# Minibinder design review: a Corynebacterium Pleckstrin homology domain protein

The target was a bacterial Pleckstrin homology domain-containing protein from Corynebacterium.

Target sequence: MAELSITDDRVTVTLTWWEKLASGRSHFALPLRTITAVEPVDSVVAAVAYERTKGRRVQATRIPGMTTTGVYAHDAEQTTTFLVCHREGPGIILDLMGATVDRIIVSTPKAQTYARALRKRLM

Starting binder sequence: GKSSAKLSKKELAKELIKIAKDHGFKDTEIGKLILAFKDENSGFALVLRKAAASKDPLKYLYDFLNN

Folding the sequences together gives this model.
């Protein structure tokens, strides 16, 4: 599973070997100050329903029943989202401003723990 | 070191299939990966293109996967 490394100035999404292949990148890092909202969710599949079906792949792999991972575009909203989603389960959504994407959504059993840690640092 | 010479994307894809099998991917999952390798917009295809264009394709691939 992908992991979040949270410091006082950065958040880094650390990827497993096959997630690196699926996204075409070794990691994804962003300044903490770019995060405008943090939302843990119980269903990551519901959260990424658009990207799983209609989202245009910018640099991403979509394999039904296996993964929706990488950078996807929402042309009507003119936004981009970095996703790491493999199967149903909890995840975390980060809304961003001034970063290379507008949103990050990551499947993780640690969603609530990460959300608490991020919210504490954003206060 | 060693030059892996000019390995094609197909040869590098075979290496990825070996790695996937070593990590317990089932035959149905391997079939899905092979289809993803053919999708030029996939992250898989991007990594394979970068590796094939590098000075040492196998080194590039393993460095990418391990870092």
């Amino acid at each position: 599973m992908a992991e979040l490394s949270i410091t006082d100035d950065r958040v880094t999404v650390t990827l497993t070997w096959w997630e690196k292949l699926a996204s075409g990148r070794s990691h994804f890092a962003l300044p903490l100050r770019t995060i405008t909202a943090v939302e843990p969710v119980d269903s990551v599949v519901a959260a990424v329903a658009y990207e799983r079906t209609k989202g245009r792949r910018v640099q991403a792999t979509r394999i039904p029943g296996m993964t929706t991972t990488g950078v996807y575009a929402h042309d009507a909203e003119q936004t981009t989202t970095f996703l790491v989603c493999h199967r149903e389960g909890p995840g975390i959504i980060l809304d961003l401003m001034g970063a290379t994407v507008d949103r990050i959504i990551v499947s993780t059993p640690k969603a609530q723990t990460y959300a608490r840690a991020l919210r504490k640092r954003l206060m | 070191g060693k030059s892996s010479a000019k390995l094609s994307k197909k040869e590098l894809a075979k290496e990825l299939i070996k790695i996937a099998k070593d990590h317990g991917f089932k035959d149905t999952e391997i079939g899905k990966l092979i289809l993803a390798f053919k999708d030029e917009n996939s992250g898989f295809a991007l990594v394979l293109r970068k590796a094939a264009a590098s000075k040492d394709p196998l080194k590039y691939l393993y460095d990418f996967l391990n870092n």

All structures and binding effects here were computed and would need confirming by experiment.

## 1. Leu65 to Glu

Binder Leu65, in helix 4, was replaced with Glu. The leucine lay against target Trp17 and Leu21, and its backbone hydrogen-bonded to Lys20. Once the replacement was made, the binder was predicted to bind more loosely, so the starting design remained the reference, the best design so far. The variant could not be placed reliably, but a charge probably suited these hydrophobic neighbours poorly.

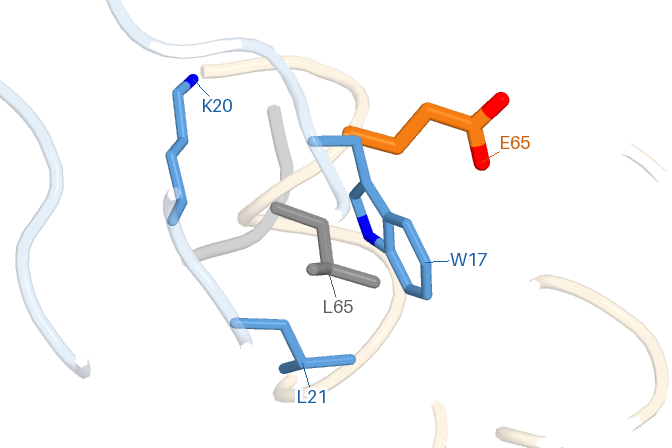
Binder Leu65 to Glu, with the old side chain gray, the new one orange, and target Trp17, Lys20 and Leu21 blue. Only one of the repeated predictions is pictured each time, with dashes for its possible hydrogen bonds; some don't hold up in repeat predictions, and the text doesn't count them.

## 2. Phe44 to Ala

Binder Phe44, in helix 3, became Ala. It had contacted target Leu21, Ala22 and Thr61 and shared a backbone hydrogen bond with Leu21. Compared with the reference, the replacement was predicted to reduce affinity, and it was dropped. No dependable arrangement emerged, though removing the ring plausibly left a gap in the packing.

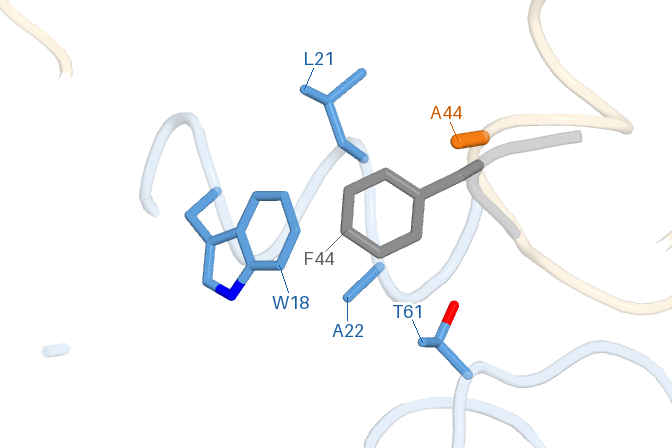
Binder Phe44 to Ala, with target Trp18, Leu21, Ala22 and Thr61.

## 3. Asn41 to Lys

Lys replaced binder Asn41, a loop residue that only grazed target Arg57, Gln59 and Ala60. According to the prediction, the variant bound better, and it became the reference. Lys41 formed a backbone-to-backbone hydrogen bond with target Ala60, suggesting that the loop sat better along that strand.

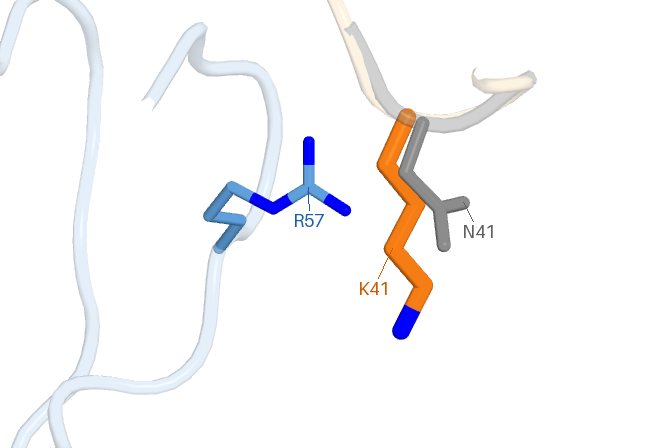
Binder Asn41 to Lys, with target Arg57.

## 4. His23 to Tyr

Binder His23, which rested on target Trp17 from helix 1, became Tyr. Carrying this replacement, the binder was expected to bind much like the reference, which stayed unchanged. Tyr23 reached target Trp18 as well as Trp17, but the added contact brought no evident benefit.

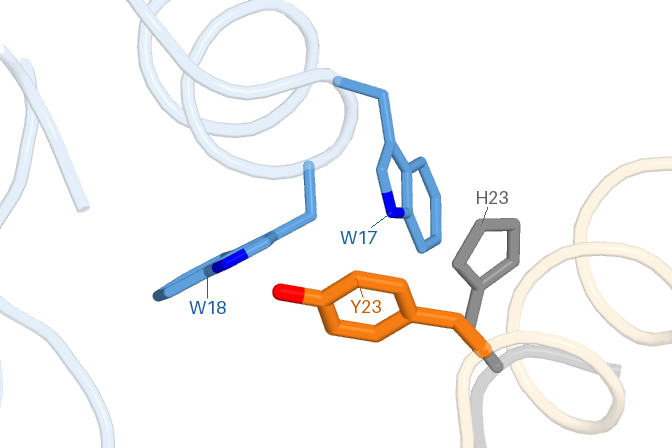
Binder His23 to Tyr, with target Trp17 and Trp18.

## 5. Phe25 to Leu and Phe44 to Ala

Binder Phe25, a loop residue touching target Trp17, Trp18 and Met66, became Leu, while binder Phe44, against target Leu21, Ala22 and Thr61, became Ala. The computed outcome was a loss of binding, and neither was kept.

Leu25 no longer reached target Met66, and Ala44 held on to Leu21 alone. Binder Leu33 also lost target Met66, and binder Phe64 lost Leu21. Thinner hydrophobic packing was the likely cause. Ala44 had been unfavorable alone, so any cost of Leu25 remained unknown.

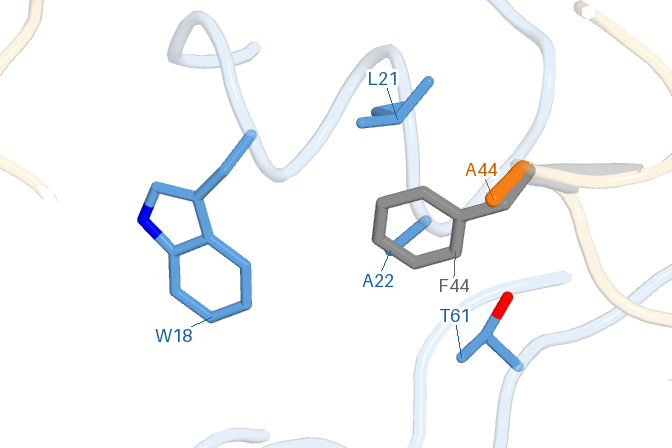
Binder Phe44 to Ala, with target Trp18, Leu21, Ala22 and Thr61.

## 6. Ser42 to Tyr and Phe44 to Glu

Tyr replaced binder Ser42, a loop residue lightly touching target Arg57, Ala60 and Thr61, and Glu replaced binder Phe44 over target Leu21, Ala22 and Thr61. Together they made predicted binding far weaker and were discarded. The bound position was uncertain. Crowding at 42 or a charge in place of the ring at 44 could each have contributed.

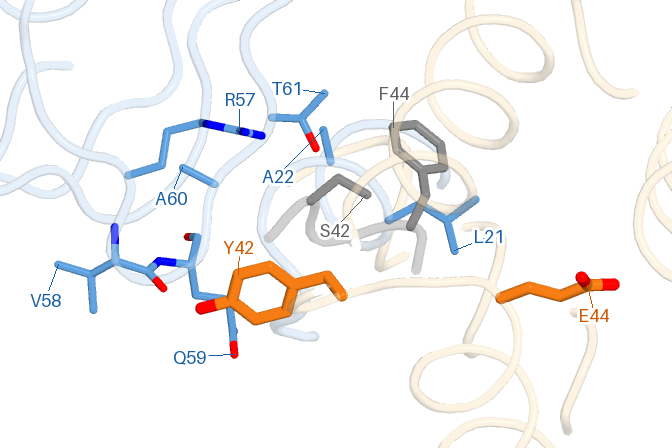
Binder Ser42 to Tyr and Phe44 to Glu, overlaid on the earlier design's pose, with target Leu21, Ala22 and Arg57 through Thr61.

## 7. Ser42 to Asp

Binder Ser42, still just brushing target Arg57, Ala60 and Thr61, became Asp. With Asp in place, the binder was predicted to bind far more loosely, so Ser stayed. There was no trustworthy structure to inspect, but the result suggested that this loop position needed a small side chain despite its faint contacts.

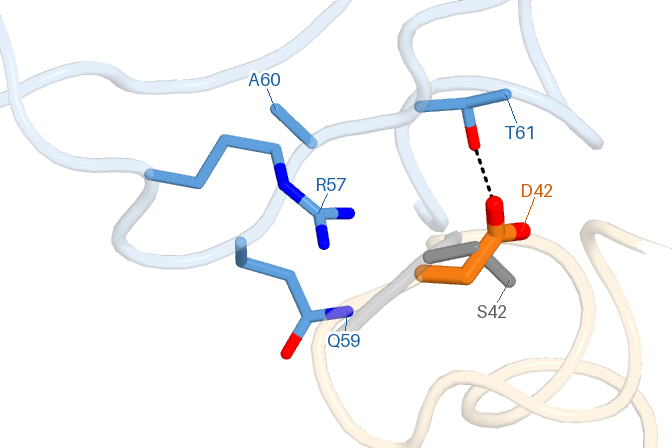
Binder Ser42 to Asp, with target Arg57, Gln59, Ala60 and Thr61.

## 8. Asn66 to Trp

Binder Asn66, in helix 4 and scarcely reaching target Lys20, became Trp. Relative to the reference, this was predicted to enhance affinity, and it was carried forward. Trp66 lay against target Trp17, and the backbone of binder Phe64 gained a hydrogen bond to target Lys20. The broad indole probably helped by covering more of the target's tryptophan.

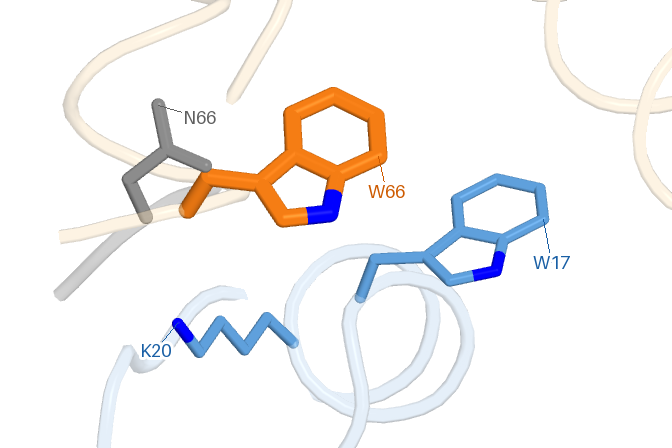
Binder Asn66 to Trp, with target Trp17 and Lys20.

## 9. Ala36 to Glu and Phe64 to Trp

Binder Ala36, in helix 2, became Glu, and binder Phe64, in helix 4, became Trp. The alanine had skimmed target Thr61 and Ile63, while the phenylalanine spanned Lys20, Leu21, Gly24, Arg25 and Ser26. In the prediction, the variant bound far worse than the reference and was set aside.

Glu36 formed a salt bridge with target Arg57 and pressed against Thr61 and Ile63, but Trp64 retained only Gly24 and Arg25 and lost the backbone hydrogen bond to Lys20. Binder Lys32 and Val47 lost target Met66 and Gly24, respectively. A poor fit of the larger ring was plausible, although neither replacement was tested alone.

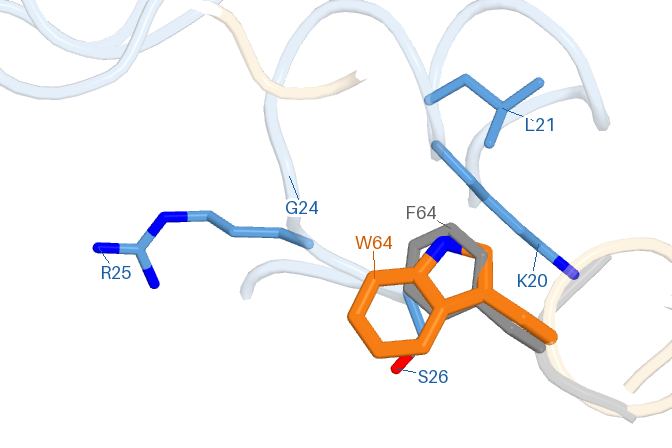
Binder Phe64 to Trp, with target Lys20, Leu21, Gly24, Arg25 and Ser26.

## 10. Lys41 to Asn

Binder Lys41 was returned to Asn. In this reference, the lysine leaned on target Arg57, and its backbone hydrogen-bonded to Gln59 and Ala60. Carrying Asn41, the binder was modelled as binding worse, so Lys was retained. Asn made only glancing contact with those residues, supporting the inference that lysine helped seat the loop.

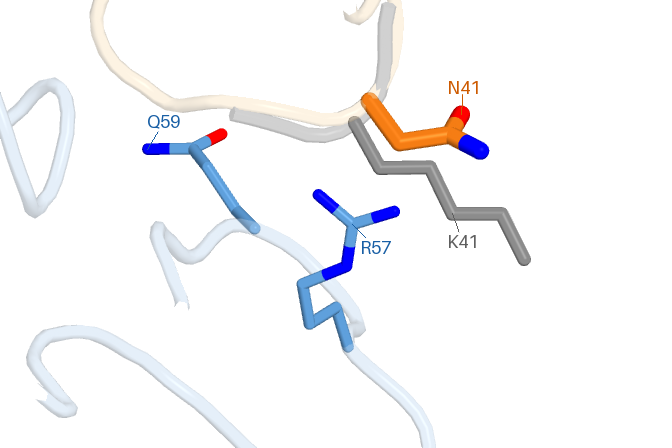
Binder Lys41 to Asn, with target Arg57 and Gln59.

## 11. Leu46 to Met

Met replaced binder Leu46, which met target Gln59 from helix 3. The predicted result was a loss of binding, and the reference stood. Met46 touched target Gly24 as well as Gln59, while binder Lys32 lost a hydrogen bond to the backbone of target Pro64. That loss, or methionine's greater flexibility, may have outweighed the added contact.

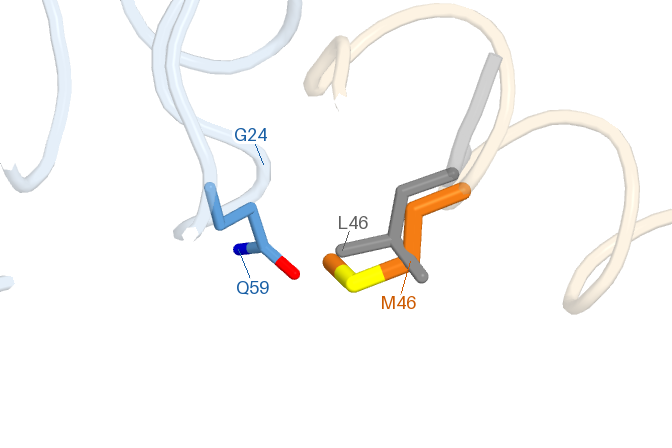
Binder Leu46 to Met, with target Gly24 and Gln59.

## 12. Leu65 to Ile

Binder Leu65, against target Trp17 and Leu21 with its backbone bonded to Lys20, became Ile. This made computed binding stronger, and the variant became the reference. Ile65 kept the same contacts. Elsewhere, binder Gly43 gained a backbone-to-backbone hydrogen bond with target Ala22, while binder Lys32 lost target Met66 and binder Phe64 lost its hydrogen bond to Lys20. The different branching may have subtly reseated the binder.

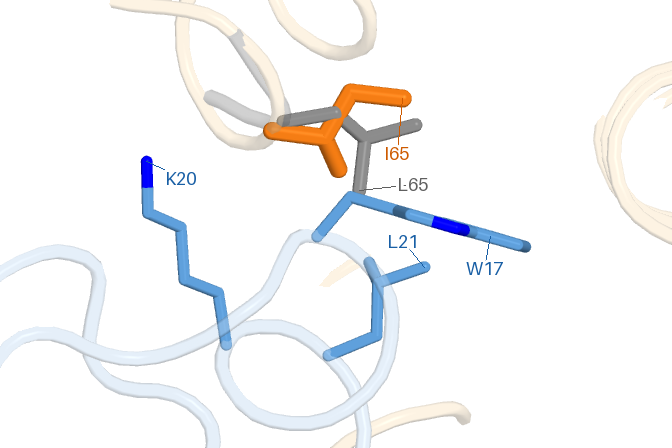
Binder Leu65 to Ile, with target Trp17, Lys20 and Leu21.

## 13. Ser42 to Asn

Binder Ser42 became Asn. By now the serine sat against target Thr61, with its backbone hydrogen-bonded to Gln59. Once Asn was introduced, the binder was expected to bind far more loosely, and the replacement was rejected. Asn42 kept the Thr61 contact but lost the hydrogen bond. Since neutral Asn and charged Asp both fared badly, size or loop geometry seemed a likelier cause than charge alone.

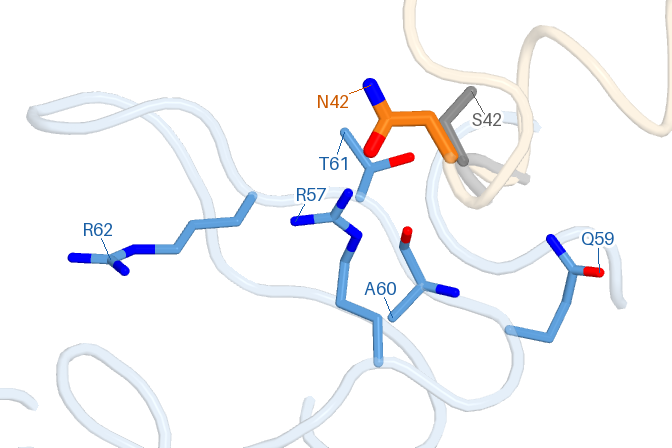
Binder Ser42 to Asn, with target Arg57, Gln59, Ala60, Thr61 and Arg62.

## 14. His23 to Tyr and Glu40 to Lys

Binder His23, on target Trp17, became Tyr, and binder Glu40, a loop residue without lasting target contact, became Lys. Compared with the reference, the pair was predicted to raise affinity, and both were carried forward.

Tyr23 stayed on target Trp17, Lys40 grazed Gln59, and binder Phe25 lost its Trp17 contact. These changes did not explain the gain. Tyr23 had been neutral in an earlier design, which pointed toward Lys40 or the combination, but Lys40 was never tested alone.

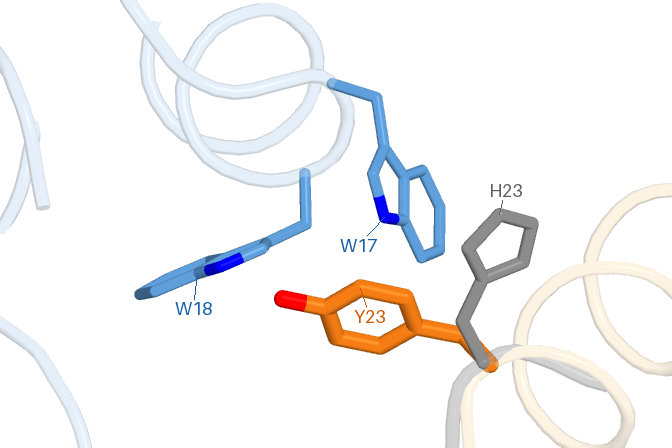
Binder His23 to Tyr, with target Trp17 and Trp18.

## 15. Tyr23 to Glu

Glu replaced binder Tyr23, which lay on target Trp17. According to the prediction, the variant bound worse than the reference, so Tyr stayed. Glu23 still touched Trp17, and binder Phe25 regained its contact there. A carboxylate was probably a poorer partner for the indole than the ring of either Tyr or His.

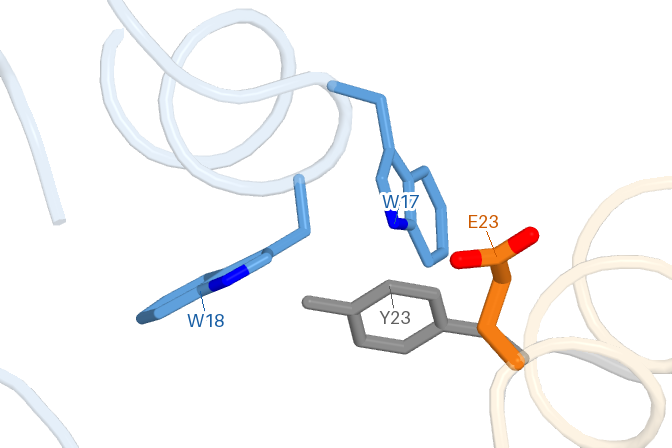
Binder Tyr23 to Glu, with target Trp17 and Trp18.

## 16. Ile65 to Trp

Binder Ile65, contacting target Trp17 and Leu21 and bonded through its backbone to Lys20, became Trp. Carrying Trp65, the binder was predicted to bind far worse than the reference, and Ile was kept. The variant had no reliable placement, but tryptophan was probably too bulky for a site that accepted Leu and Ile.

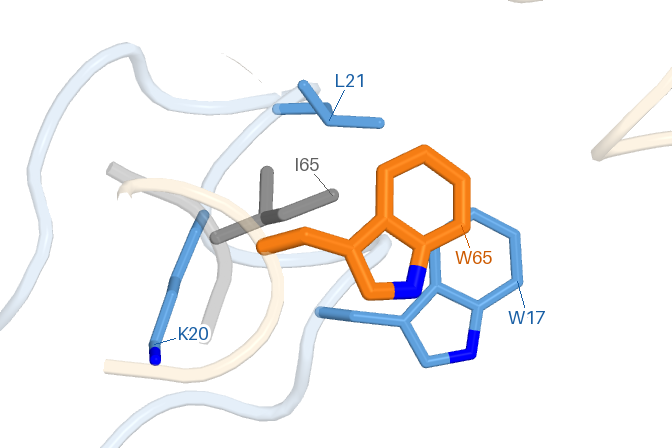
Binder Ile65 to Trp, with target Trp17, Lys20 and Leu21.

## The final design

The best design came from trial 14 and was predicted to bind far better than the start, with a confidently modelled interface. It carried His23 to Tyr, Glu40 to Lys, Asn41 to Lys, Leu65 to Ile and Asn66 to Trp.

Final binder sequence: GKSSAKLSKKELAKELIKIAKDYGFKDTEIGKLILAFKDKKSGFALVLRKAAASKDPLKYLYDFIWN

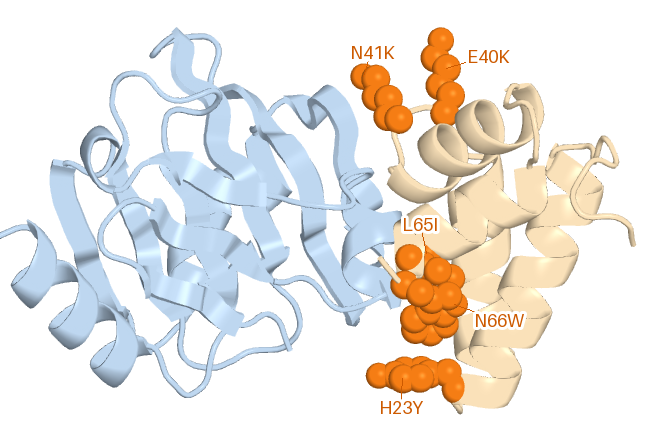
The final complex, with the target pale blue, the binder pale orange, and side chains that differ from the start as orange spheres.

## What the target wants from a binder

The predictions favored closely fitted hydrophobic cover over the target helix bearing Trp17 and Leu21. On the binder, that meant Phe at 44, Ile ahead of Leu at 65, Trp at 66 and a ring at 23. Binder Phe25 and Phe64 also covered this region, though each was replaced only alongside another residue.

Along the target strand from Arg57 to Thr61, the predictions favored a binder loop making backbone hydrogen bonds, with Lys at 41 and a small Ser at 42, and Leu over Met at nearby 46. Binder Asp39 supplied a salt bridge to target Arg57 but was never varied.

They argued against acidic side chains at binder positions 23, 42 and 65, removing the ring at 44, enlarging Ser42, and placing anything as bulky as Trp at 65.